Q: What surface does this nanobody cover on its target, an RlpA-like lipoprotein from Orchesella cincta?

Target: MKPILLTAFVLTISIAAVHGETGECSWYGAEGEIPQGWPTACGEGFDRFAMKAAHKTLPCGTKIRVRNLDNGKTVEVTINDRGPFTPGRIVDLTYEAFGYVEDRDRGRFPCDYEIL

Starting nanobody: EVQLVESGGGLVQPGGSLRLSCAASGFTVSDYTMAWFRQAPGKEREGVSGINSGYDSTYYADSVKGRFTISSDNAKNTVYLQMNSLRPEDTAVYYCARRGGATGWRGDLYGYDYWGKGTLVTVSS

Co-folded model of the target and the binder:
Amino acid sequence: MKPILLTAFVLTISIAAVHGETGECSWYGAEGEIPQGWPTACGEGFDRFAMKAAHKTLPCGTKIRVRNLDNGKTVEVTINDRGPFTPGRIVDLTYEAFGYVEDRDRGRFPCDYEIL
Amino acid sequence: EVQLVESGGGLVQPGGSLRLSCAASGFTVSDYTMAWFRQAPGKEREGVSGINSGYDSTYYADSVKGRFTISSDNAKNTVYLQMNSLRPEDTAVYYCARRGGATGWRGDLYGYDYWGKGTLVTVSS
């Protein structure tokens, strides 16, 4: 059933999935950096190959779609850790997740995300 | 004014036990992953054990599994490392650390933003 009713104001509301913020995304979990299985801030075992990410404040278990603003590629990840706390950075992707949207040697890219 | 103060180190014979304490101030330990690291002379600092007491999650390096137990007393804001069946290769300075979170590409032990000064454990006959 499609709502028809809402006002011109609704034209904008129903629209956006909640975009969290715009900033820089980077990655963490290079080989040897963090032991596999080491506790994340959300109490999971860290896995550099899992589709996971760190965020300063989103609840543990929140699923987001991160968008690389330079190339339009996206990746879906679940928040299981805290950080990054480097100014200007908003999401740190795992090694695996980052590779879906950018060359890891670049280290970072401009991004936003939407909460799913 | 985050502070981490380790205590409980000392000289012990092989097969003995020690309990290290890490008294934390300026933050609540159950909000963070806390860890013990150690560094023997001439060696790299290595992770020994970690705990996220908010989620009852623990980790142990293979070299200490079954011998060491990490725990916390959240009412005292203190993390412990119970070390049993100590061996000469456990000789090191032991550090308590708080994990601040992911540190981005080329992070190393960078995820740990506060460290204690360390406490020496010597295992020798």
């Amino acid at each position: 059933m499609k709502p028809i009713l809402l006002t011109a104001f609704v034209l904008t509301i129903s629209i956006a999935a909640v975009h969290g913020e715009t900033g820089e995304c980077s990655w963490y979990g290079a080989e040897g950096e963090i032991p596999q299985g080491w506790p994340t801030a959300c109490g999971e075992g860290f896995d550099r190959f899992a589709m996971k990410a760190a965020h300063k404040t989103l609840p543990c278990g929140t699923k987001i779609r991160v968008r690389n603003l330079d190339n339009g590629k996206t990746v879906e990840v679940t928040i299981n850790d805290r950080g990054p706390f480097t100014p200007g950075r908003i999401v740190d992707l795992t090694y695996e997740a980052f590779g879906y949207v950018e060359d890891r040697d670049r280290g970072r890219f401009p991004c936003d995300y939407e909460i799913l | 004014e985050v502070q981490l103060v380790e205590s409980g180190g000392g000289l012990v014979q092989p097969g003995g036990s020690l309990r290290l304490s890490c008294a934390a101030s300026g933050f609540t330990v159950s909000d963070y992953t806390m860890a013990w690291f150690r560094q023997a002379p001439g060696k790299e600092r290595e992770g020994v054990s970690g705990i996220n007491s908010g989620y009852d999650s623990t980790y142990y390096a293979d070299s200490v599994k079954g011998r060491f137990t990490i725990s916390s007393d959240n009412a005292k804001n203190t993390v412990y490392l119970q070390m049993n069946s100590l061996r000469p290769e456990d000789t090191a300075v032991y550090y308590c650390a708080r994990r601040g979170g992911a540190t981005g590409w080329r992070g190393d032990l960078y995820g740990y933003d506060y460290w204690g000064k360390g406490t020496l454990v010597t295992v020798s006959s």

A: Numbering each chain sequentially, it covers the target's stretch from Pro35 to Gly43, including Trp38 and Pro39, while CDR3 reaches target Trp27, Tyr28, Asp81, Arg82 and Asp92. All structures and binding changes here are computed predictions, not experimental observations.

Q: How does the mutant with T33I, R99L and Y112L fare?

A: It ranks far higher and becomes the baseline. In CDR1, Ile33 trades threonine's backbone hydrogen bonds for packing against target Pro39, Thr40 and Ala41. In CDR3, Leu99 gives up a salt bridge to target Asp81 and meets Trp38, while Leu112 leaves that tryptophan for target Phe85. Nonpolar packing may suit this surface, but the pose also shifts, and no single change can be credited.

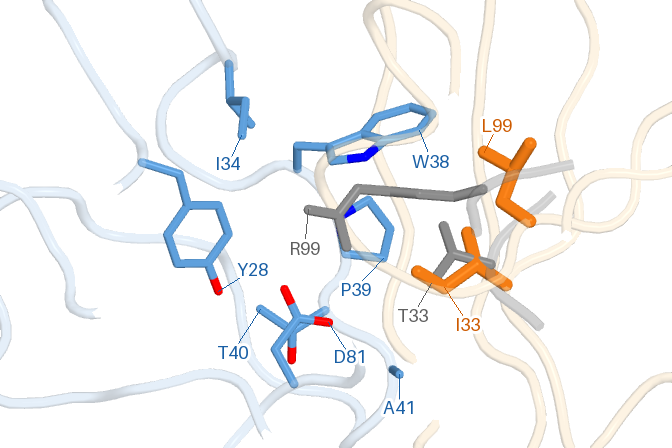
T33I and R99L near target Trp38, Pro39 and Asp81, with old side chains gray, new ones orange and target residues blue. Each close-up shows one of several predicted models, with close polar atoms joined by dashes; the text counts only contacts that most of the models share.

Q: What about Y55N, A102V and D108G?

A: This mutant ranks far lower, with no reliable pose. In the baseline, CDR2's Tyr55 rests on target Cys42 and Gly43. In CDR3, Ala102 hydrogen-bonds through its backbone to target Trp38 and Asp81, and Asp108 only grazes Phe85. Valine might crowd that backbone, though the cause is unresolved.

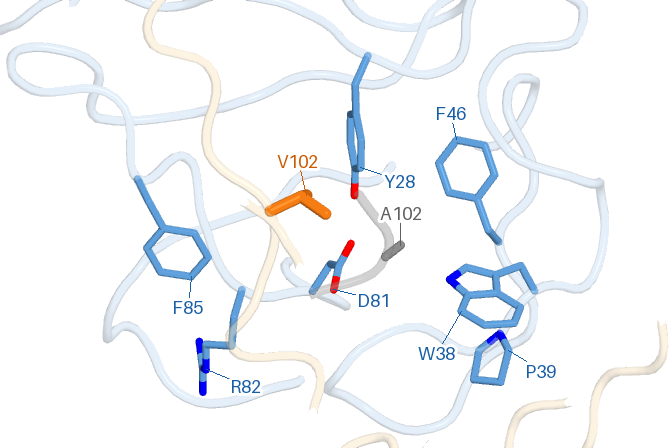
A102V laid onto the earlier pose, near target Trp38, Asp81 and Arg82.

Q: And G100L alone?

A: It is predicted to be beneficial and is carried forward. CDR3's glycine barely reaches the target, whereas leucine packs against target Phe85, a natural partner for a nonpolar side chain. Binder Arg106 also gains contact with target Tyr28 and a salt bridge to Asp92, despite nearing the like-charged Arg89.

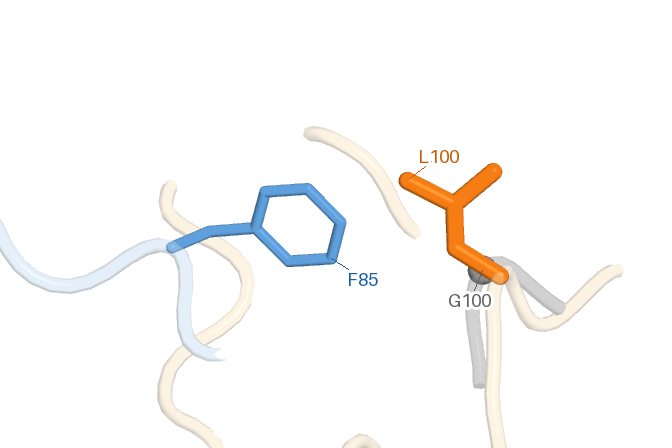
G100L beside target Phe85.

Q: What do S57H, Y59L and R106Y do?

A: They underperform badly in silico. In CDR2, His57 adds hydrogen bonds to the backbone of target Gly37 and Glu44, but Leu59 loses tyrosine's contact with Pro39. Tyr106 meets only target Glu33, surrendering arginine's links to Trp27, Tyr28 and Asp92. These losses plausibly outweigh the new bonds.

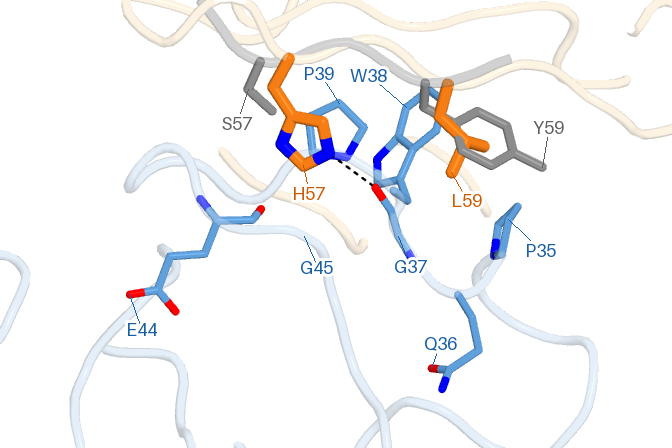
Y59L and S57H near target Gly37, Trp38, Pro39 and Glu44.

Q: How does G50V rank?

A: Far lower. CDR2's Gly50 just brushes target Trp38 and Pro39. Valine packs on both, but binder Ile33 loses Pro39, and binder Ala35 and framework Phe37 lose Trp38. The added bulk seems to displace its neighbours from the target.

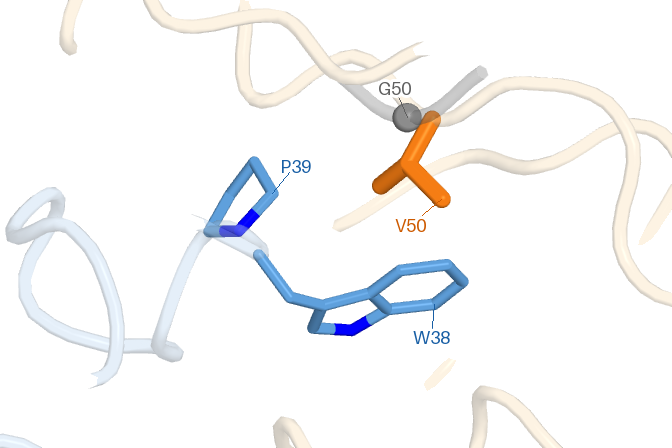
G50V beside target Trp38 and Pro39.

Q: What happens with L109W?

A: It is predicted to be neutral, so the baseline stays. CDR3's Leu109 lies against target Phe85, while tryptophan finds no stable contact, suggesting that this packing is dispensable.

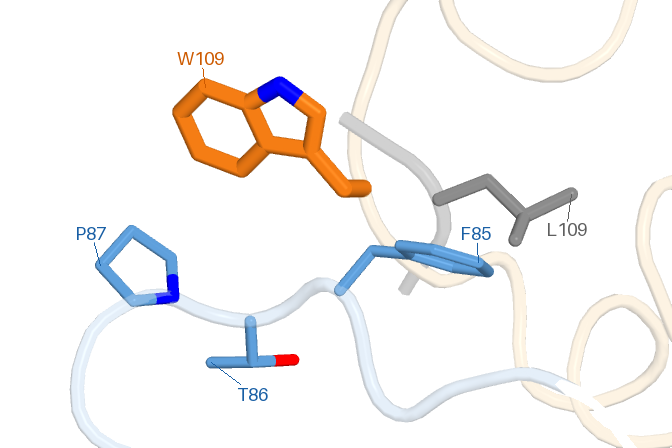
L109W near target Phe85, Thr86 and Pro87.

Q: And G50K?

A: The prediction is strongly deleterious, and no dependable pose emerges. A long, charged lysine probably cannot fit where glycine skims target Trp38 and Pro39.

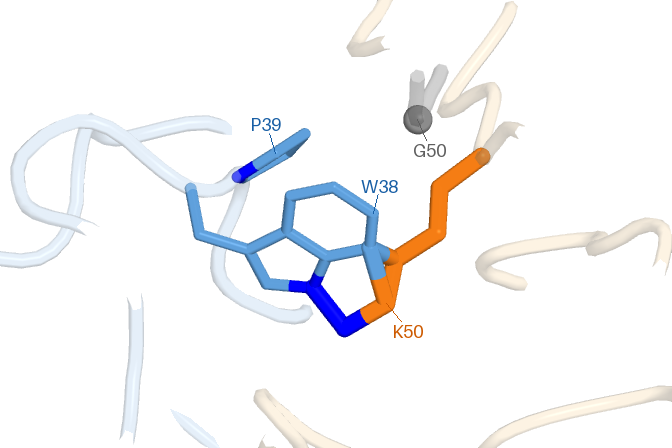
G50K with target Trp38 and Pro39.

Q: What does I33V do?

A: It ranks about level, leaving the baseline in place. Valine keeps target Pro39 and exchanges Thr40 and Ala41 for Trp38. Either branched nonpolar side chain appears to serve here.

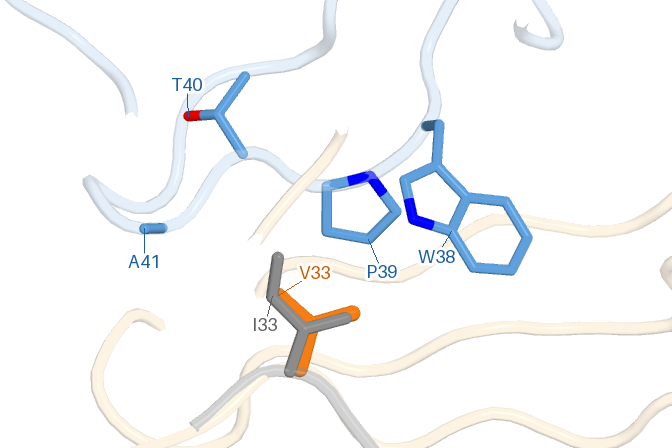
I33V beside target Trp38, Pro39, Thr40 and Ala41.

Q: How about G50Y?

A: It ranks far lower and yields no trustworthy pose. Branched, charged and aromatic replacements all fare poorly, which points to a lack of room beside target Trp38 and Pro39.

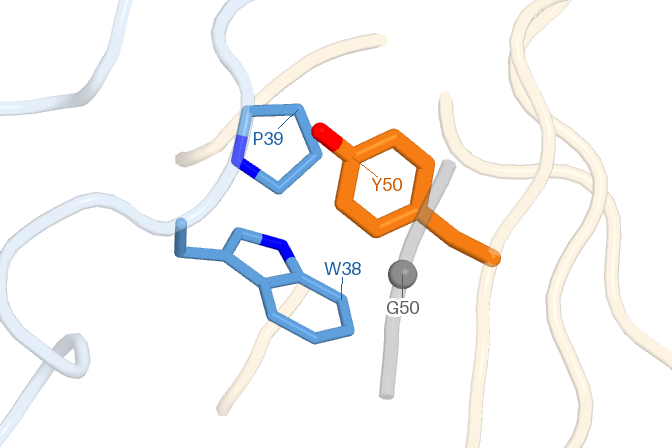
G50Y with target Trp38 and Pro39.

Q: What comes of Y55H, L109A and Y110Q?

A: The mutant underperforms in silico. His55 keeps tyrosine's packing and adds a hydrogen bond to the backbone of target Cys42. Ala109 loses target Phe85, and CDR3's Gln110 only grazes the Phe85 to Pro87 loop on which tyrosine rests. Thinner cover of that loop may contribute, but the changes are not separated.

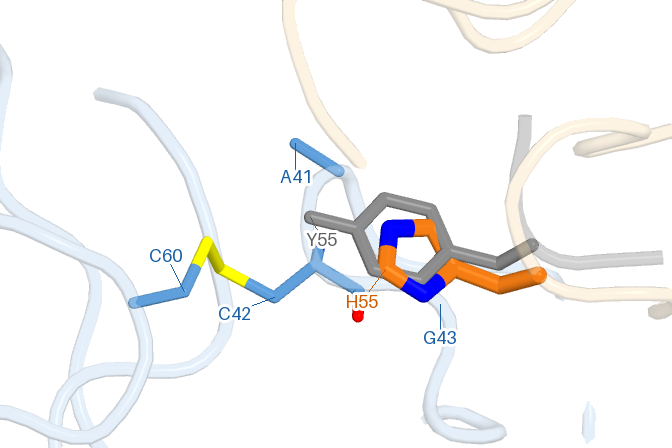
Y55H near target Cys42 and Gly43.

Q: And N52R, G101D and L109S?

A: Together they are predicted to be neutral and are not kept. In CDR2, Arg52 retains asparagine's hydrogen bond to the backbone of target Ala41, loses the one to Thr40 and touches Gly43. CDR3's Asp101 packs on target Arg82, which glycine hardly reaches, while Ser109 lets go of Phe85. Gains and losses may cancel.

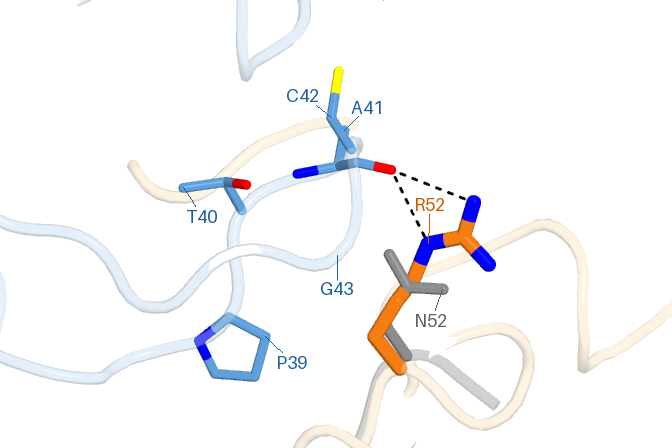
N52R near target Thr40, Ala41 and Gly43.

Q: Where does the mutant with Y59L, L100Y and R106I rank?

A: Far below the baseline. Tyr100 still meets target Phe85, but Leu59 loses Pro35 and Pro39, and Ile106 moves to target Glu33 and Ile34 with no salt bridge. Both mutants replacing binder Tyr59 and Arg106 fall steeply, so at least one of the two probably matters.

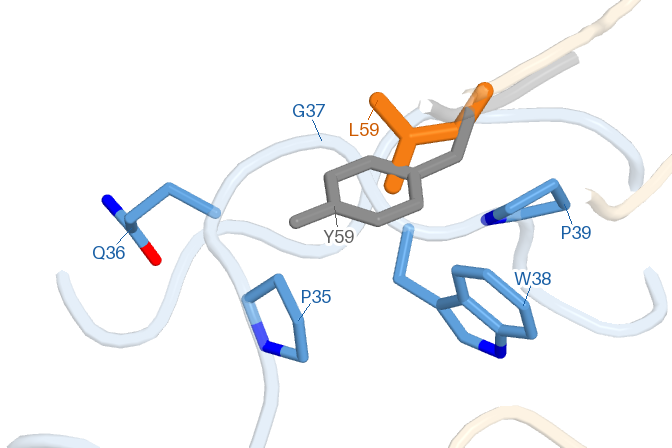
Y59L near target Pro35, Gly37, Trp38 and Pro39.

Q: What about S57L, T58S and Y110L?

A: They perform on a par in silico, and the baseline holds. Leu57 extends serine's contact with target Gly43 to Pro39 and Glu44. CDR2's Ser58 loses an already marginal contact, and Leu110 barely reaches the target's Phe85 loop. Better packing at one end may offset a loss at the other.

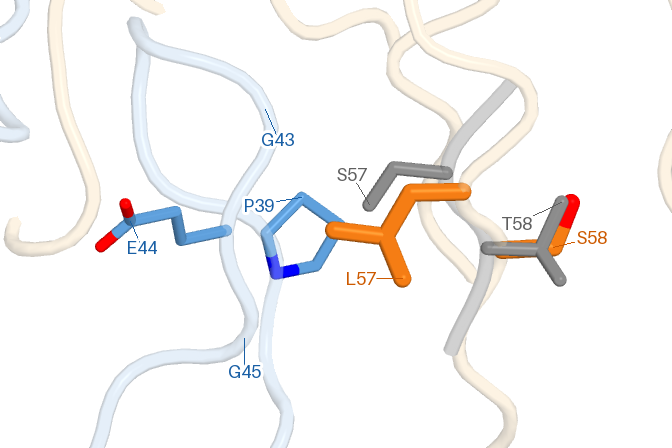
S57L and T58S near target Pro39, Gly43 and Glu44.

Q: How do I33V, L100G and W105Y fare?

A: They rank far lower, and the pose shifts. Val33 holds only target Pro39, and Gly100 gives up most of its contact with Phe85. CDR3's Trp105 lies on target Ile34, Pro35 and Trp38, whereas tyrosine sits by target Trp27 and Gly107. Since I33V alone is neutral and G100L beneficial, the CDR3 changes are the likelier cause.

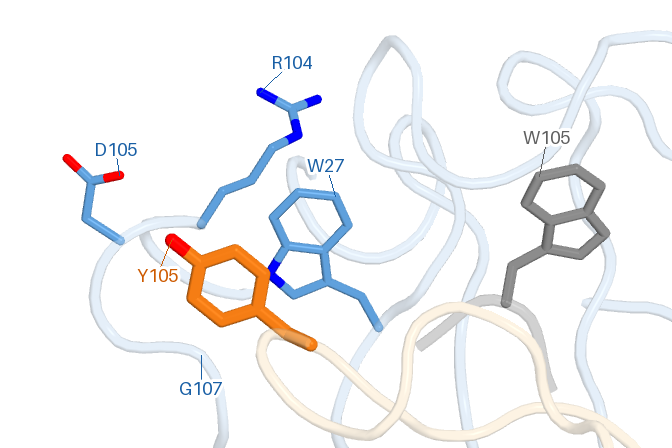
W105Y with the old binder laid onto the new pose, near target Trp27 and Gly107.

Q: And S57N, G104A and W105L?

A: This mutant outperforms the baseline in silico and replaces it. Asn57 adds target Pro39 to its contact with Gly43. Binder position 104, in CDR3, has no lasting contact before or after, and Leu105 keeps target Ile34 and Trp38 but loses Pro35. These small differences do not clearly explain the gain.

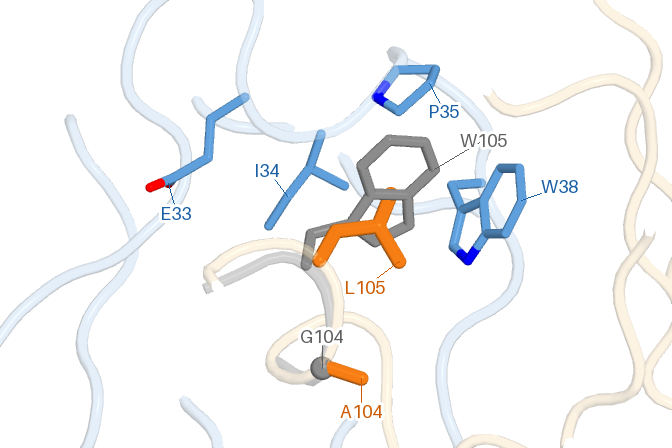
W105L and G104A near target Ile34, Pro35 and Trp38.

Q: Which design is best overall?

A: That last mutant, carrying T33I, S57N, R99L, G100L, G104A, W105L and Y112L. It ranks far above the start, with a confidently predicted interface.

Final nanobody: EVQLVESGGGLVQPGGSLRLSCAASGFTVSDYIMAWFRQAPGKEREGVSGINSGYDNTYYADSVKGRFTISSDNAKNTVYLQMNSLRPEDTAVYYCARLLGATALRGDLYGLDYWGKGTLVTVSS

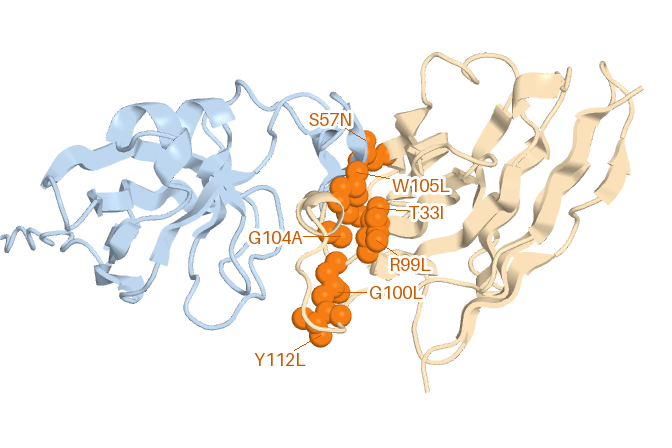
The final complex, with the target pale blue, the binder pale orange and side chains that differ from the start as orange spheres.

Q: What does this target want from a binder?

A: The predictions favor nonpolar cover of target Trp38 and Pro39, supplied by the binder's isoleucine or valine at 33, Ala35, Phe37, Tyr59, Leu99 and Leu105. They also favor leucine over glycine at binder position 100, against target Phe85, with Tyr110 on the adjoining loop.

Polar contacts complete the modelled interface. Binder Asn52 bonds to the backbone of target Thr40 and Ala41, binder Ala102 and Thr103 bond to target Asp81 and Arg82, and binder Arg106 pairs with target Asp92, though none is tested alone. Binder position 109 looks tolerant. The predictions argue against enlarging binder Gly50, replacing Tyr59 and Arg106 together, or adding a contact that costs neighbouring residues theirs.